# Side-chain substitutions in a nanobody directed at ribonuclease D

The target was ribonuclease D from Hyphomicrobiales, possibly a single domain of this RNA-processing enzyme. Its site combined helices bearing both hydrophobic and charged side chains with neighbouring strands and a loop.

Target sequence: MRRGVDRDPATLPKLDKPRGNGNTGATVELLKVLLRMTSEKHAVASKVIATVDDLEQIAADDEADVAAMHGWRRELFGESALALKHGKLALAIEKGRVIGTERK

Starting nanobody: QVQLQESGGGLVQAGGSLRLSCAASGRIDDNLNMGWFRQAPGTEREFVAAIRLIFSLTYYADSVKGRFTISIDKAKNTVYLQMNSLKPEDTAVYYCAAYRGTVSRPREAYWGQGTQVTVSS

Co-folded model of the target and the binder:
């Protein structure tokens, strides 16, 4: 019968060293999902709410002085972004759709 | 456009409980906060608790965490503040608000008329 070599964990390829893909990188990806959800729910183009540069700054600094953290942008997005960043808001999939829910 | 009616205030002994209600009339925009502020004589109005309606996230002042619980019944457009383990320092007029801005700093607000809560020793 055959077959092939079963993969032994000791022979698996090692992961490449992370390329600056640390905690901030993953945080920015979650913020992008939240931004898309916000854009769709309120029918406002994503880039009018926040740029990727805004998201990077928010991920790095709760006090980021970017457009997304002021006025109506903060009301729609920035406050939720801080909640997501700090684990108060969680994103999940429910019945094939991305949803947000409060963690406690 | 939004009118708020508080109820549930009164006199209670320290350690007791009260439940405040705030019925809202009119359309409540999903991007509003709804919450409670309080003011004792000679002091500034201070944040107590709020719900950010986007995702229904709850927020509390440090002085009330663990003792107060905010909730909303969206079908009734009514926000509740369950106040447990009350202390004399909680004595104040409690105001319901529906507002824009950050949860602790209203920028644009509709206010109720307030309801007195008095906690005796």
């Amino acid at each position: 019968m055959r077959r092939g070599v079963d993969r032994d964990p000791a022979t698996l390829p090692k992961l490449d060293k992370p390329r600056g893909n640390g905690n901030t990188g993953a945080t920015v990806e979650l913020l992008k999902v939240l931004l898309r959800m916000t854009s769709e729910k309120h029918a406002v183009a994503s880039k009018v709410i926040a740029t990727v540069d805004d998201l990077e700054q928010i991920a790095a600094d709760d006090e980021a002085d970017v457009a997304a953290m002021h006025g109506w942008r903060r009301e729609l997005f920035g406050e939720s972004a801080l909640a997501l960043k700090h684990g108060k808001l969680a994103l999940a999939i429910e019945k094939g759709r991305v949803i947000g829910t409060e963690r406690k | 456009q939004v009118q708020l009616q508080e109820s549930g205030g009164g006199l209670v002994q320290a350690g007791g409980s009260l439940r405040l209600s705030c019925a809202a009339s009119g359309r409540i925009d999903d991007n509003l906060n709804m919450g409670w502020f309080r003011q004792a004589p000679g002091t500034e109005r201070e944040f107590v608790a709020a719900i950010r309606l986007i995702f229904s996230l709850t927020y509390y002042a440090d002085s009330v965490k663990g003792r107060f619980t905010i909730s909303i019944d969206k079908a009734k457009n009514t926000v509740y503040l369950q106040m447990n383990s009350l202390k004399p320092e909680d004595t104040a007029v409690y105001y319901c608000a529906a507002y824009r801005g950050t949860v602790s700093r209203p920028r644009e607000a509709y206010w109720g008329q307030g309801t007195q809560v008095t906690v005796s020793s």

All structures and outcomes reported here were computed, and no affinity was measured. Residues are numbered sequentially along each chain, without an antibody numbering scheme.

In the starting model, the nanobody's CDR2 loop reached from the target's helices to its strands, while CDR3 met the target's Arg74 and Glu75. Each candidate was made from the working design, the best obtained up to that point, and compared with it. Substitutions were carried forward only where stated.

## Arginine 52 to lysine and arginine 100 to asparagine

Changing arginine 52 to lysine and arginine 100 to asparagine gave a far lower rank. In CDR2, Arg52 had hydrogen-bonded to the target's Glu75 backbone and Ser80, and lain against Glu79. In CDR3, Arg100 had formed a salt bridge with Glu75, which neutral asparagine cannot do. The candidate could not be placed reliably, and this comparison alone did not separate the substitutions.

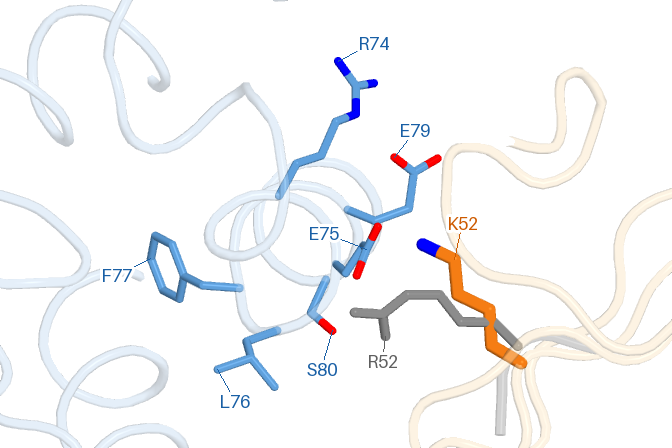
Arginine 52 to lysine, overlaid on the earlier pose near Glu75, Glu79 and Ser80, with the old side chain gray, the new one orange and target residues blue. The close-ups each come from a single predicted structure, whose polar contacts are dashed; the text counts only contacts that most of the models share.

## Arginine 52 to lysine and leucine 57 to histidine

With arginine 52 changed to lysine and leucine 57 to histidine, predicted affinity was much lower. Leu57 of CDR2 had rested against the target's Glu102 in a strand. Histidine is more polar and differently shaped, but no dependable model of the complex emerged to show its effect.

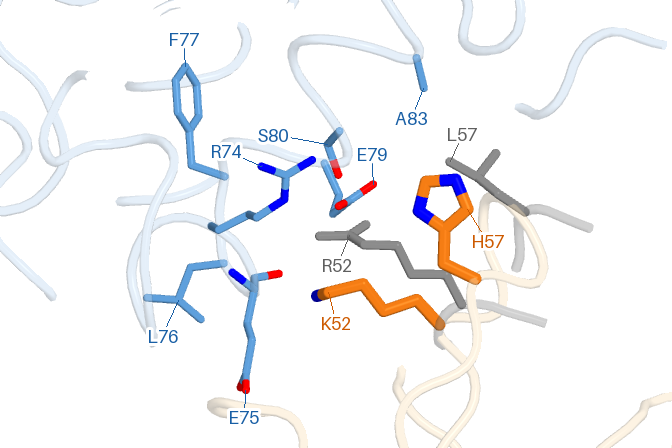
Arginine 52 to lysine and leucine 57 to histidine, with the target's Glu75, Glu79, Ser80 and Ala83.

## Arginine 52 to lysine

On its own, arginine 52 to lysine ranked higher and gave the new working design. Lys52 kept the hydrogen bond to the target's Glu75 backbone, gave up Ser80 and formed a salt bridge with Glu79. The nanobody's Val103 also gained packing and a backbone hydrogen bond with Glu79, while its Ile54 moved from the target's Leu76 to His42. Better engagement of Glu79 probably explained the gain. By inference, Asn100 and His57 had been the liabilities in the earlier pairs.

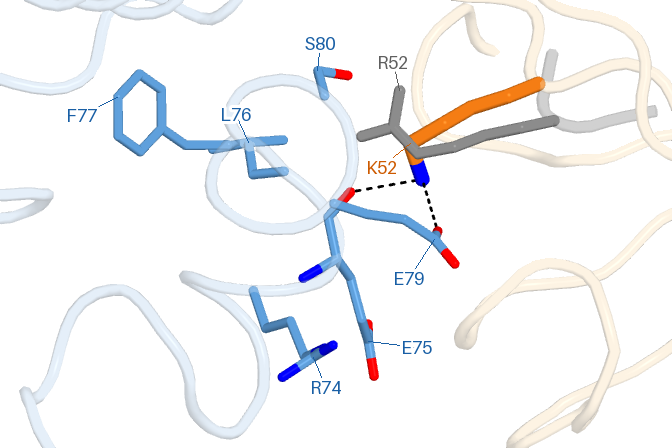
Arginine 52 to lysine beside the target's Glu75, Glu79 and Ser80.

## Isoleucine 54 to arginine and valine 103 to aspartate

The pairing of isoleucine 54 to arginine with valine 103 to aspartate ranked far lower, and its placement was uncertain. Both substitutions put charges where nonpolar side chains had packed. Arginine may have been unwelcome near the target's Lys41 and His42, and aspartate may have repelled its Glu79.

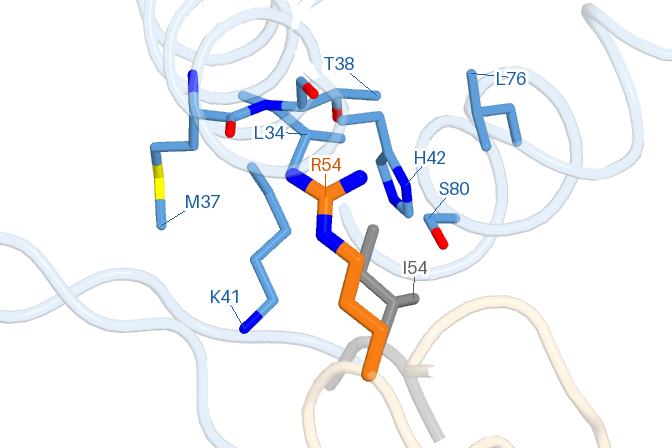
Isoleucine 54 to arginine, overlaid on the earlier pose near the target's Met37, Lys41 and His42.

## Arginine 107 to histidine

Predicted affinity was far lower after arginine 107 was changed to histidine. This CDR3 arginine had formed a salt bridge with the target's Glu75. Histidine, shorter and mostly neutral, probably could not replace it, although no credible arrangement was available to inspect.

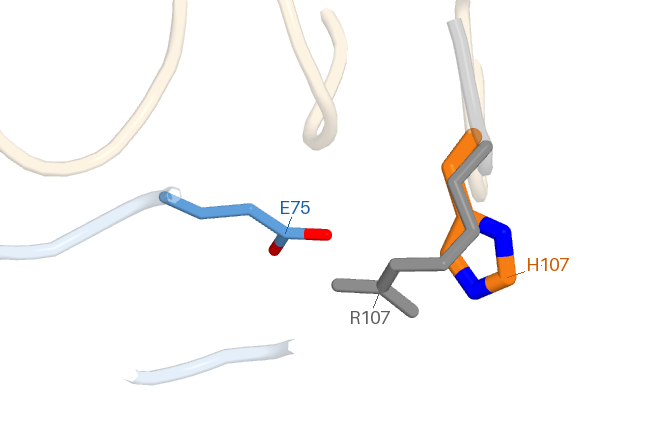
Arginine 107 to histidine, overlaid on the earlier pose beside the target's Glu75.

## Leucine 57 to arginine and arginine 107 to threonine

Leucine 57 to arginine, together with arginine 107 to threonine, also ranked much lower and left the binding mode unresolved. Leu57 had by now been packing against the target's Lys88, Leu89 and Glu102. Arginine brought a like charge near Lys88, while threonine removed the charge that paired with Glu75. Either could have been responsible.

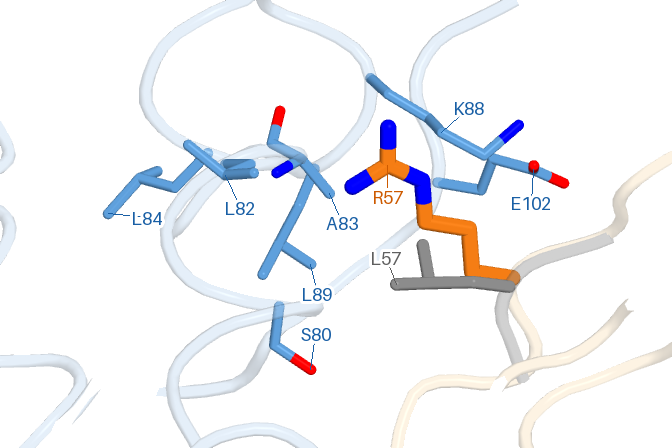
Leucine 57 to arginine, overlaid on the earlier pose near the target's Lys88, Leu89 and Glu102.

## Isoleucine 54 to lysine

The substitution of isoleucine 54 to lysine gave a far lower rank. The isoleucine had lain against the target's His42, whereas the lysine variant found no reliable position. Like the arginine result, this suggested that positive charge was poorly suited to the helix bearing Lys41.

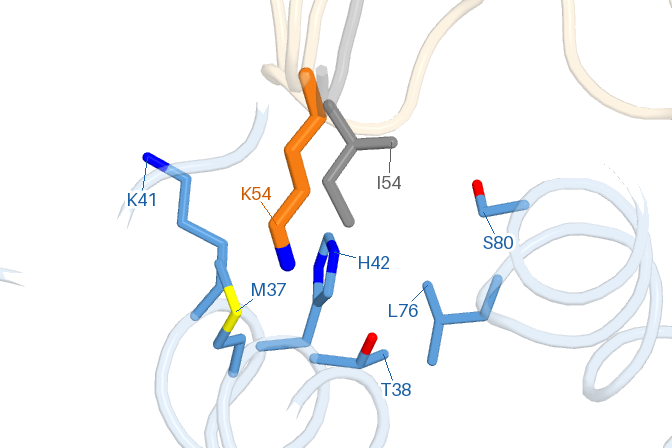
Isoleucine 54 to lysine, overlaid on the earlier pose near the target's Lys41 and His42.

## Phenylalanine 55 to glutamate and tyrosine 59 to phenylalanine

When phenylalanine 55 became glutamate and tyrosine 59 became phenylalanine, predicted affinity was much lower. Phe55 of CDR2 had occupied a largely hydrophobic patch formed by the target's Leu34, Met37, Ser80, Leu89 and Gly100, and Tyr59 had leaned on its Lys88. Burying a carboxylate seemed costlier than removing a hydroxyl, but the complex was too uncertain to confirm this.

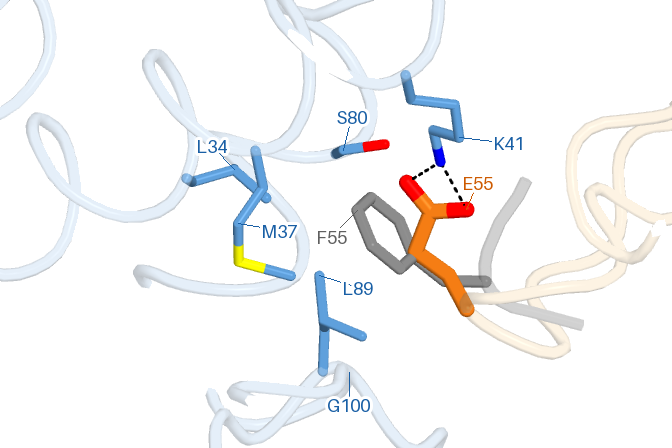
Phenylalanine 55 to glutamate among the target's Leu34, Met37 and Leu89.

## Threonine 58 to asparagine and threonine 102 to asparagine

Changing both threonine 58 and threonine 102 to asparagine ranked far lower. In CDR2, Asn58 kept a backbone hydrogen bond to the target's Lys88 but lost threonine's hydrogen bonds to Glu102. In CDR3, Asn102 no longer rested on the target's Glu79, and neighbouring Val103 let go of it too. Both loops thus lost contacts, and their shares of the decline were unknown.

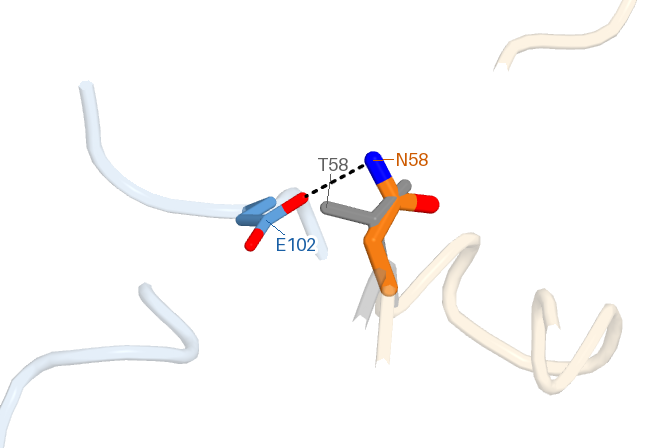
Threonine 58 to asparagine beside the target's Glu102.

## Arginine 107 to tyrosine

Arginine 107 to tyrosine left predicted affinity far lower, with no trustworthy model of the complex. Tyrosine is long and can donate a hydrogen bond, but is uncharged. As with histidine, losing the salt bridge to the target's Glu75 was the likely cause.

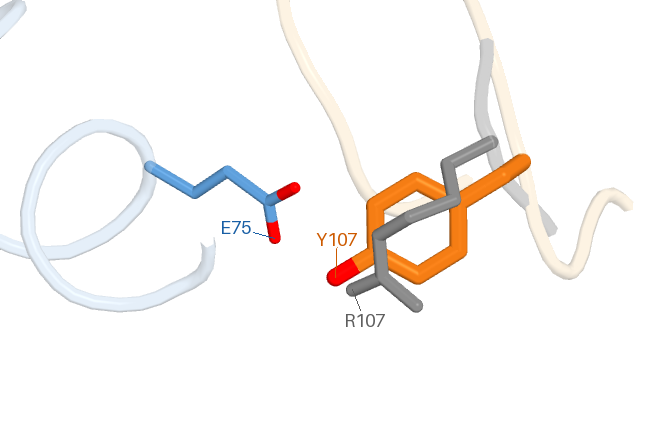
Arginine 107 to tyrosine, overlaid on the earlier pose beside the target's Glu75.

## Serine 56 to leucine and tyrosine 59 to arginine

A much lower rank followed serine 56 to leucine with tyrosine 59 to arginine. CDR2 position 56 only grazed the target's Glu102 before and after. Arg59 abandoned tyrosine's packing on the target's Lys88, perhaps through charge repulsion, and hardly reached Glu79. The nanobody's Thr58 gained packing on Glu102, but its Asp30 lost contact with the target's Lys41.

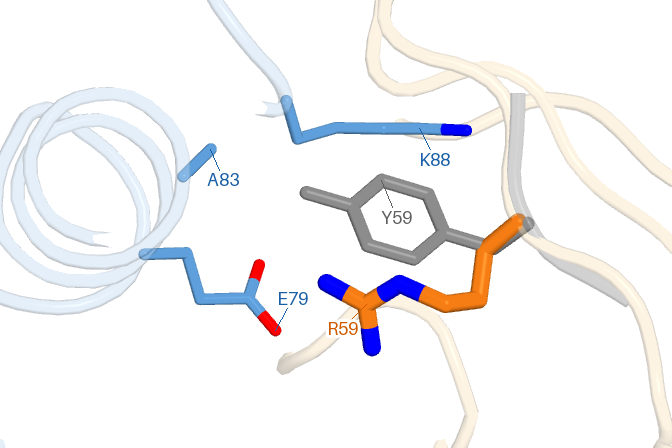
Tyrosine 59 to arginine near the target's Glu79, Ala83 and Lys88.

## Serine 56 to isoleucine

Serine 56 to isoleucine left the rank essentially unchanged and was not retained. Both side chains made only glancing contact with the target's Glu102. This tolerance of bulk suggested that Arg59 had been the greater problem in the preceding pair.

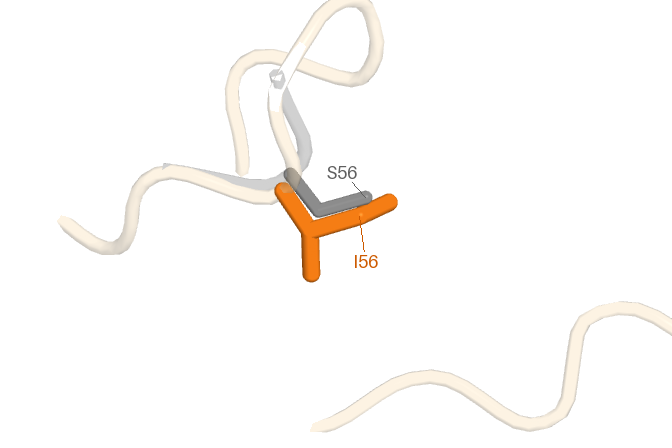
Serine 56 to isoleucine, with no target residue close enough to be drawn.

## Glycine 101 to histidine and arginine 107 to leucine

For glycine 101 to histidine combined with arginine 107 to leucine, predicted affinity was far lower. His101 in CDR3, like the glycine, merely brushed the target's Glu75 and Glu79. Leu107 made no lasting contact in place of the salt bridge, and the nanobody's Val103 lost its hold on Glu79. This fitted a need for arginine at 107, although replacing a flexible glycine may also have disturbed the loop.

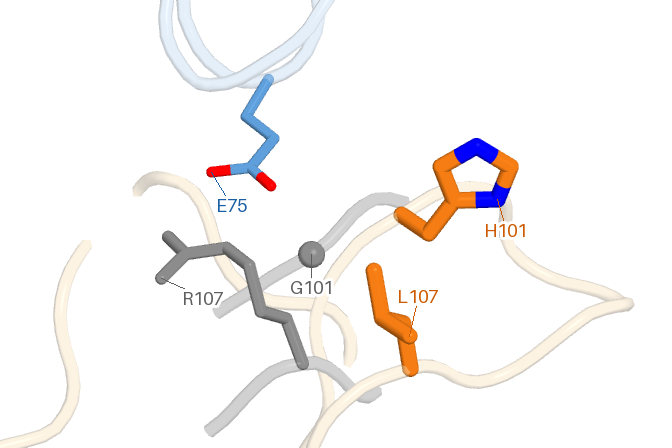
Glycine 101 to histidine and arginine 107 to leucine, with the target's Glu75.

## Phenylalanine 55 to methionine and threonine 58 to lysine

The candidate carrying phenylalanine 55 to methionine and threonine 58 to lysine ranked far lower. Met55 kept contact with the target's Met37 but lay toward Thr38 and Lys41, away from Leu34 and Leu89. Lys58 lost the hydrogen bonds to the target's Lys88 and Glu102 and made no stable replacement. CDR2 appeared to have slipped from the strands, although neither substitution was isolated.

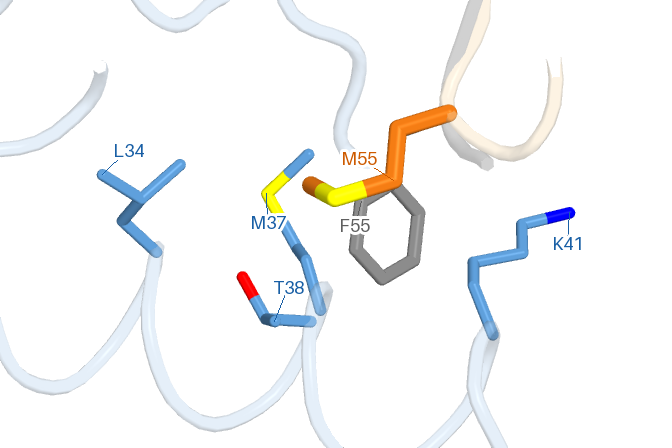
Phenylalanine 55 to methionine near the target's Met37, Thr38 and Lys41, with the old binder overlaid on the new pose.

## Isoleucine 54 to phenylalanine and threonine 58 to histidine

Predicted affinity was higher with isoleucine 54 to phenylalanine and threonine 58 to histidine, and both entered the working design. Phe54 packed on the target's Lys41 instead of His42, plausibly using the lysine's hydrocarbon stem. His58 preserved threonine's hydrogen bonds to Lys88 and Glu102. Elsewhere, the nanobody's Asn31 gained packing on His42 and its Arg107 on Glu75, while its Asp30 left Lys41. The gain could be assigned only to the pair.

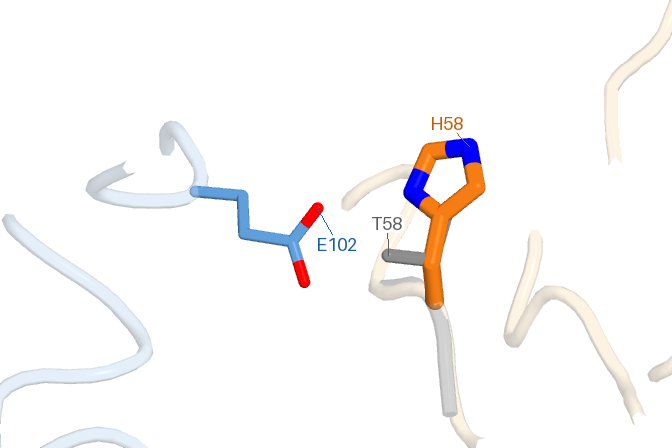
Threonine 58 to histidine beside the target's Glu102.

## Phenylalanine 54 to leucine and histidine 58 to threonine

Phenylalanine 54 to leucine, with histidine 58 back to threonine, ranked lower. Leu54 still touched the target's Lys41, and Thr58 made the same hydrogen bonds, so the direct contacts explained little. The nanobody's Asp30 regained Lys41, but its Asn31, Leu57 and Arg107 lost packing on His42, Lys88 and Glu75, respectively. One or both rings may have seated the loops better.

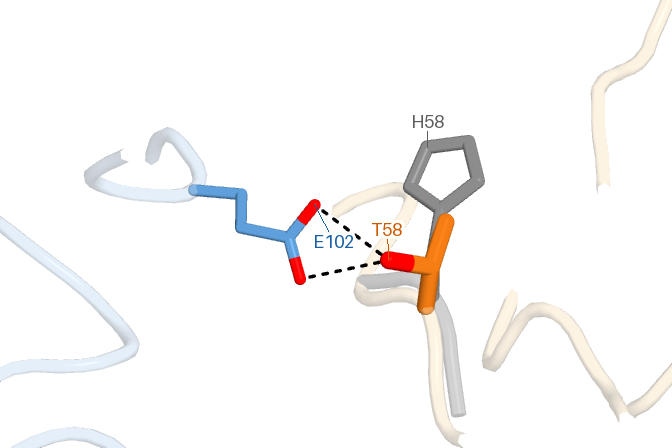
Histidine 58 to threonine beside the target's Glu102.

## Asparagine 31 to leucine and serine 56 to glycine

Asparagine 31 to leucine with serine 56 to glycine ranked higher and became the working design. Leu31 in CDR1 gave up asparagine's contact with the target's His42, and Gly56 stayed marginal to Glu102, so any benefit seemed indirect. The nanobody's Leu32 now packed on the target's Glu75 and Leu76, and its Phe54 reached Met37, although Leu57 lost packing on Lys88 and Arg107 on Glu75. Either substitution might have let the loops settle differently.

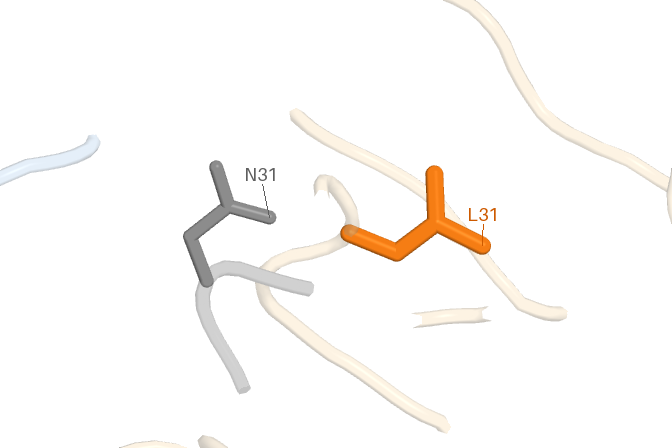
Asparagine 31 to leucine, with the old binder overlaid on the new pose and no target residue near enough to draw.

## Phenylalanine 55 to aspartate

After phenylalanine 55 was changed to aspartate, predicted affinity was far lower. Asp55 hydrogen-bonded to the target's Ser80 and still touched Leu89, but lost Leu34, Met37 and Gly100. The nanobody shifted: its Leu32 moved to the target's Lys41 and His42, and its Lys52 traded packing on Glu79 for a hydrogen bond to the Glu75 backbone. The new polar contacts apparently could not compensate for vacating the hydrophobic patch.

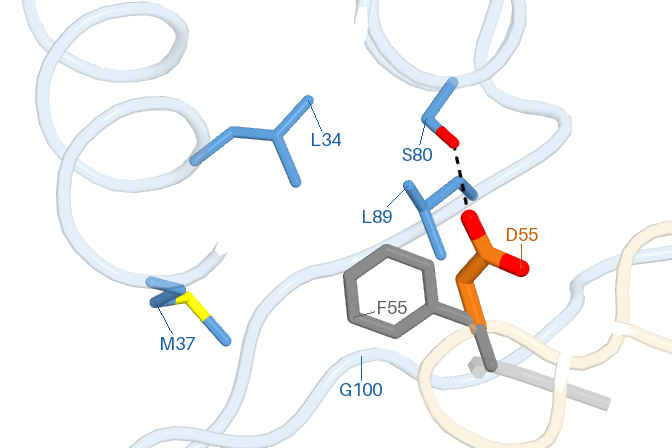
Phenylalanine 55 to aspartate among the target's Leu34, Met37, Ser80 and Leu89.

## The resulting design and what the target favored

The best design carried Leu31, Lys52, Phe54, Gly56 and His58. It ranked far higher than the starting nanobody, and its interface was predicted with confidence.

Final nanobody: QVQLQESGGGLVQAGGSLRLSCAASGRIDDLLNMGWFRQAPGTEREFVAAIKLFFGLHYYADSVKGRFTISIDKAKNTVYLQMNSLKPEDTAVYYCAAYRGTVSRPREAYWGQGTQVTVSS

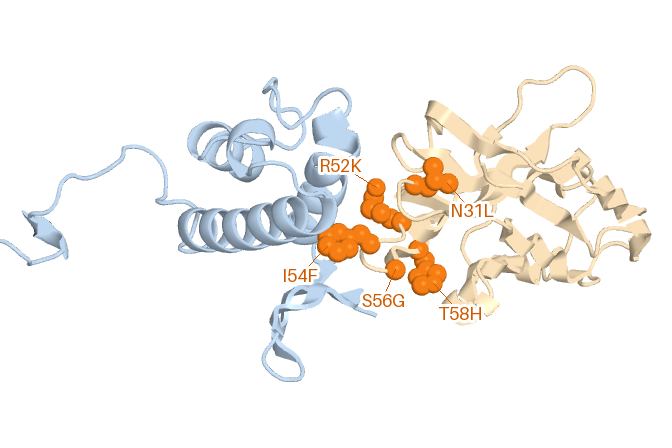
The final complex, with the target pale blue, the nanobody pale orange and side chains that differ from the start as orange spheres.

The predictions favored positive charge facing the target's acidic helix, with Lys52 paired to Glu79 and Arg107 to Glu75. The nanobody's Leu32, Thr102 and Val103 packed along the same stretch. They also favored Phe55 in the patch formed by the target's Leu34, Met37, Leu89 and Gly100, with nonpolar Phe54 and Leu57 on either side. Toward the strands, the preferred designs held the target's Lys88 and Glu102 through hydrogen bonds from histidine or threonine at 58, with Tyr59 against Lys88. Position 56 was more permissive.

The clearest changes to avoid, according to the predictions, were replacing Arg107, placing an acid at 55 and introducing positive charge at 54. Paired substitutions argued more tentatively against losing Arg100, placing histidine or arginine at 57, asparagine or lysine at 58, and arginine at 59.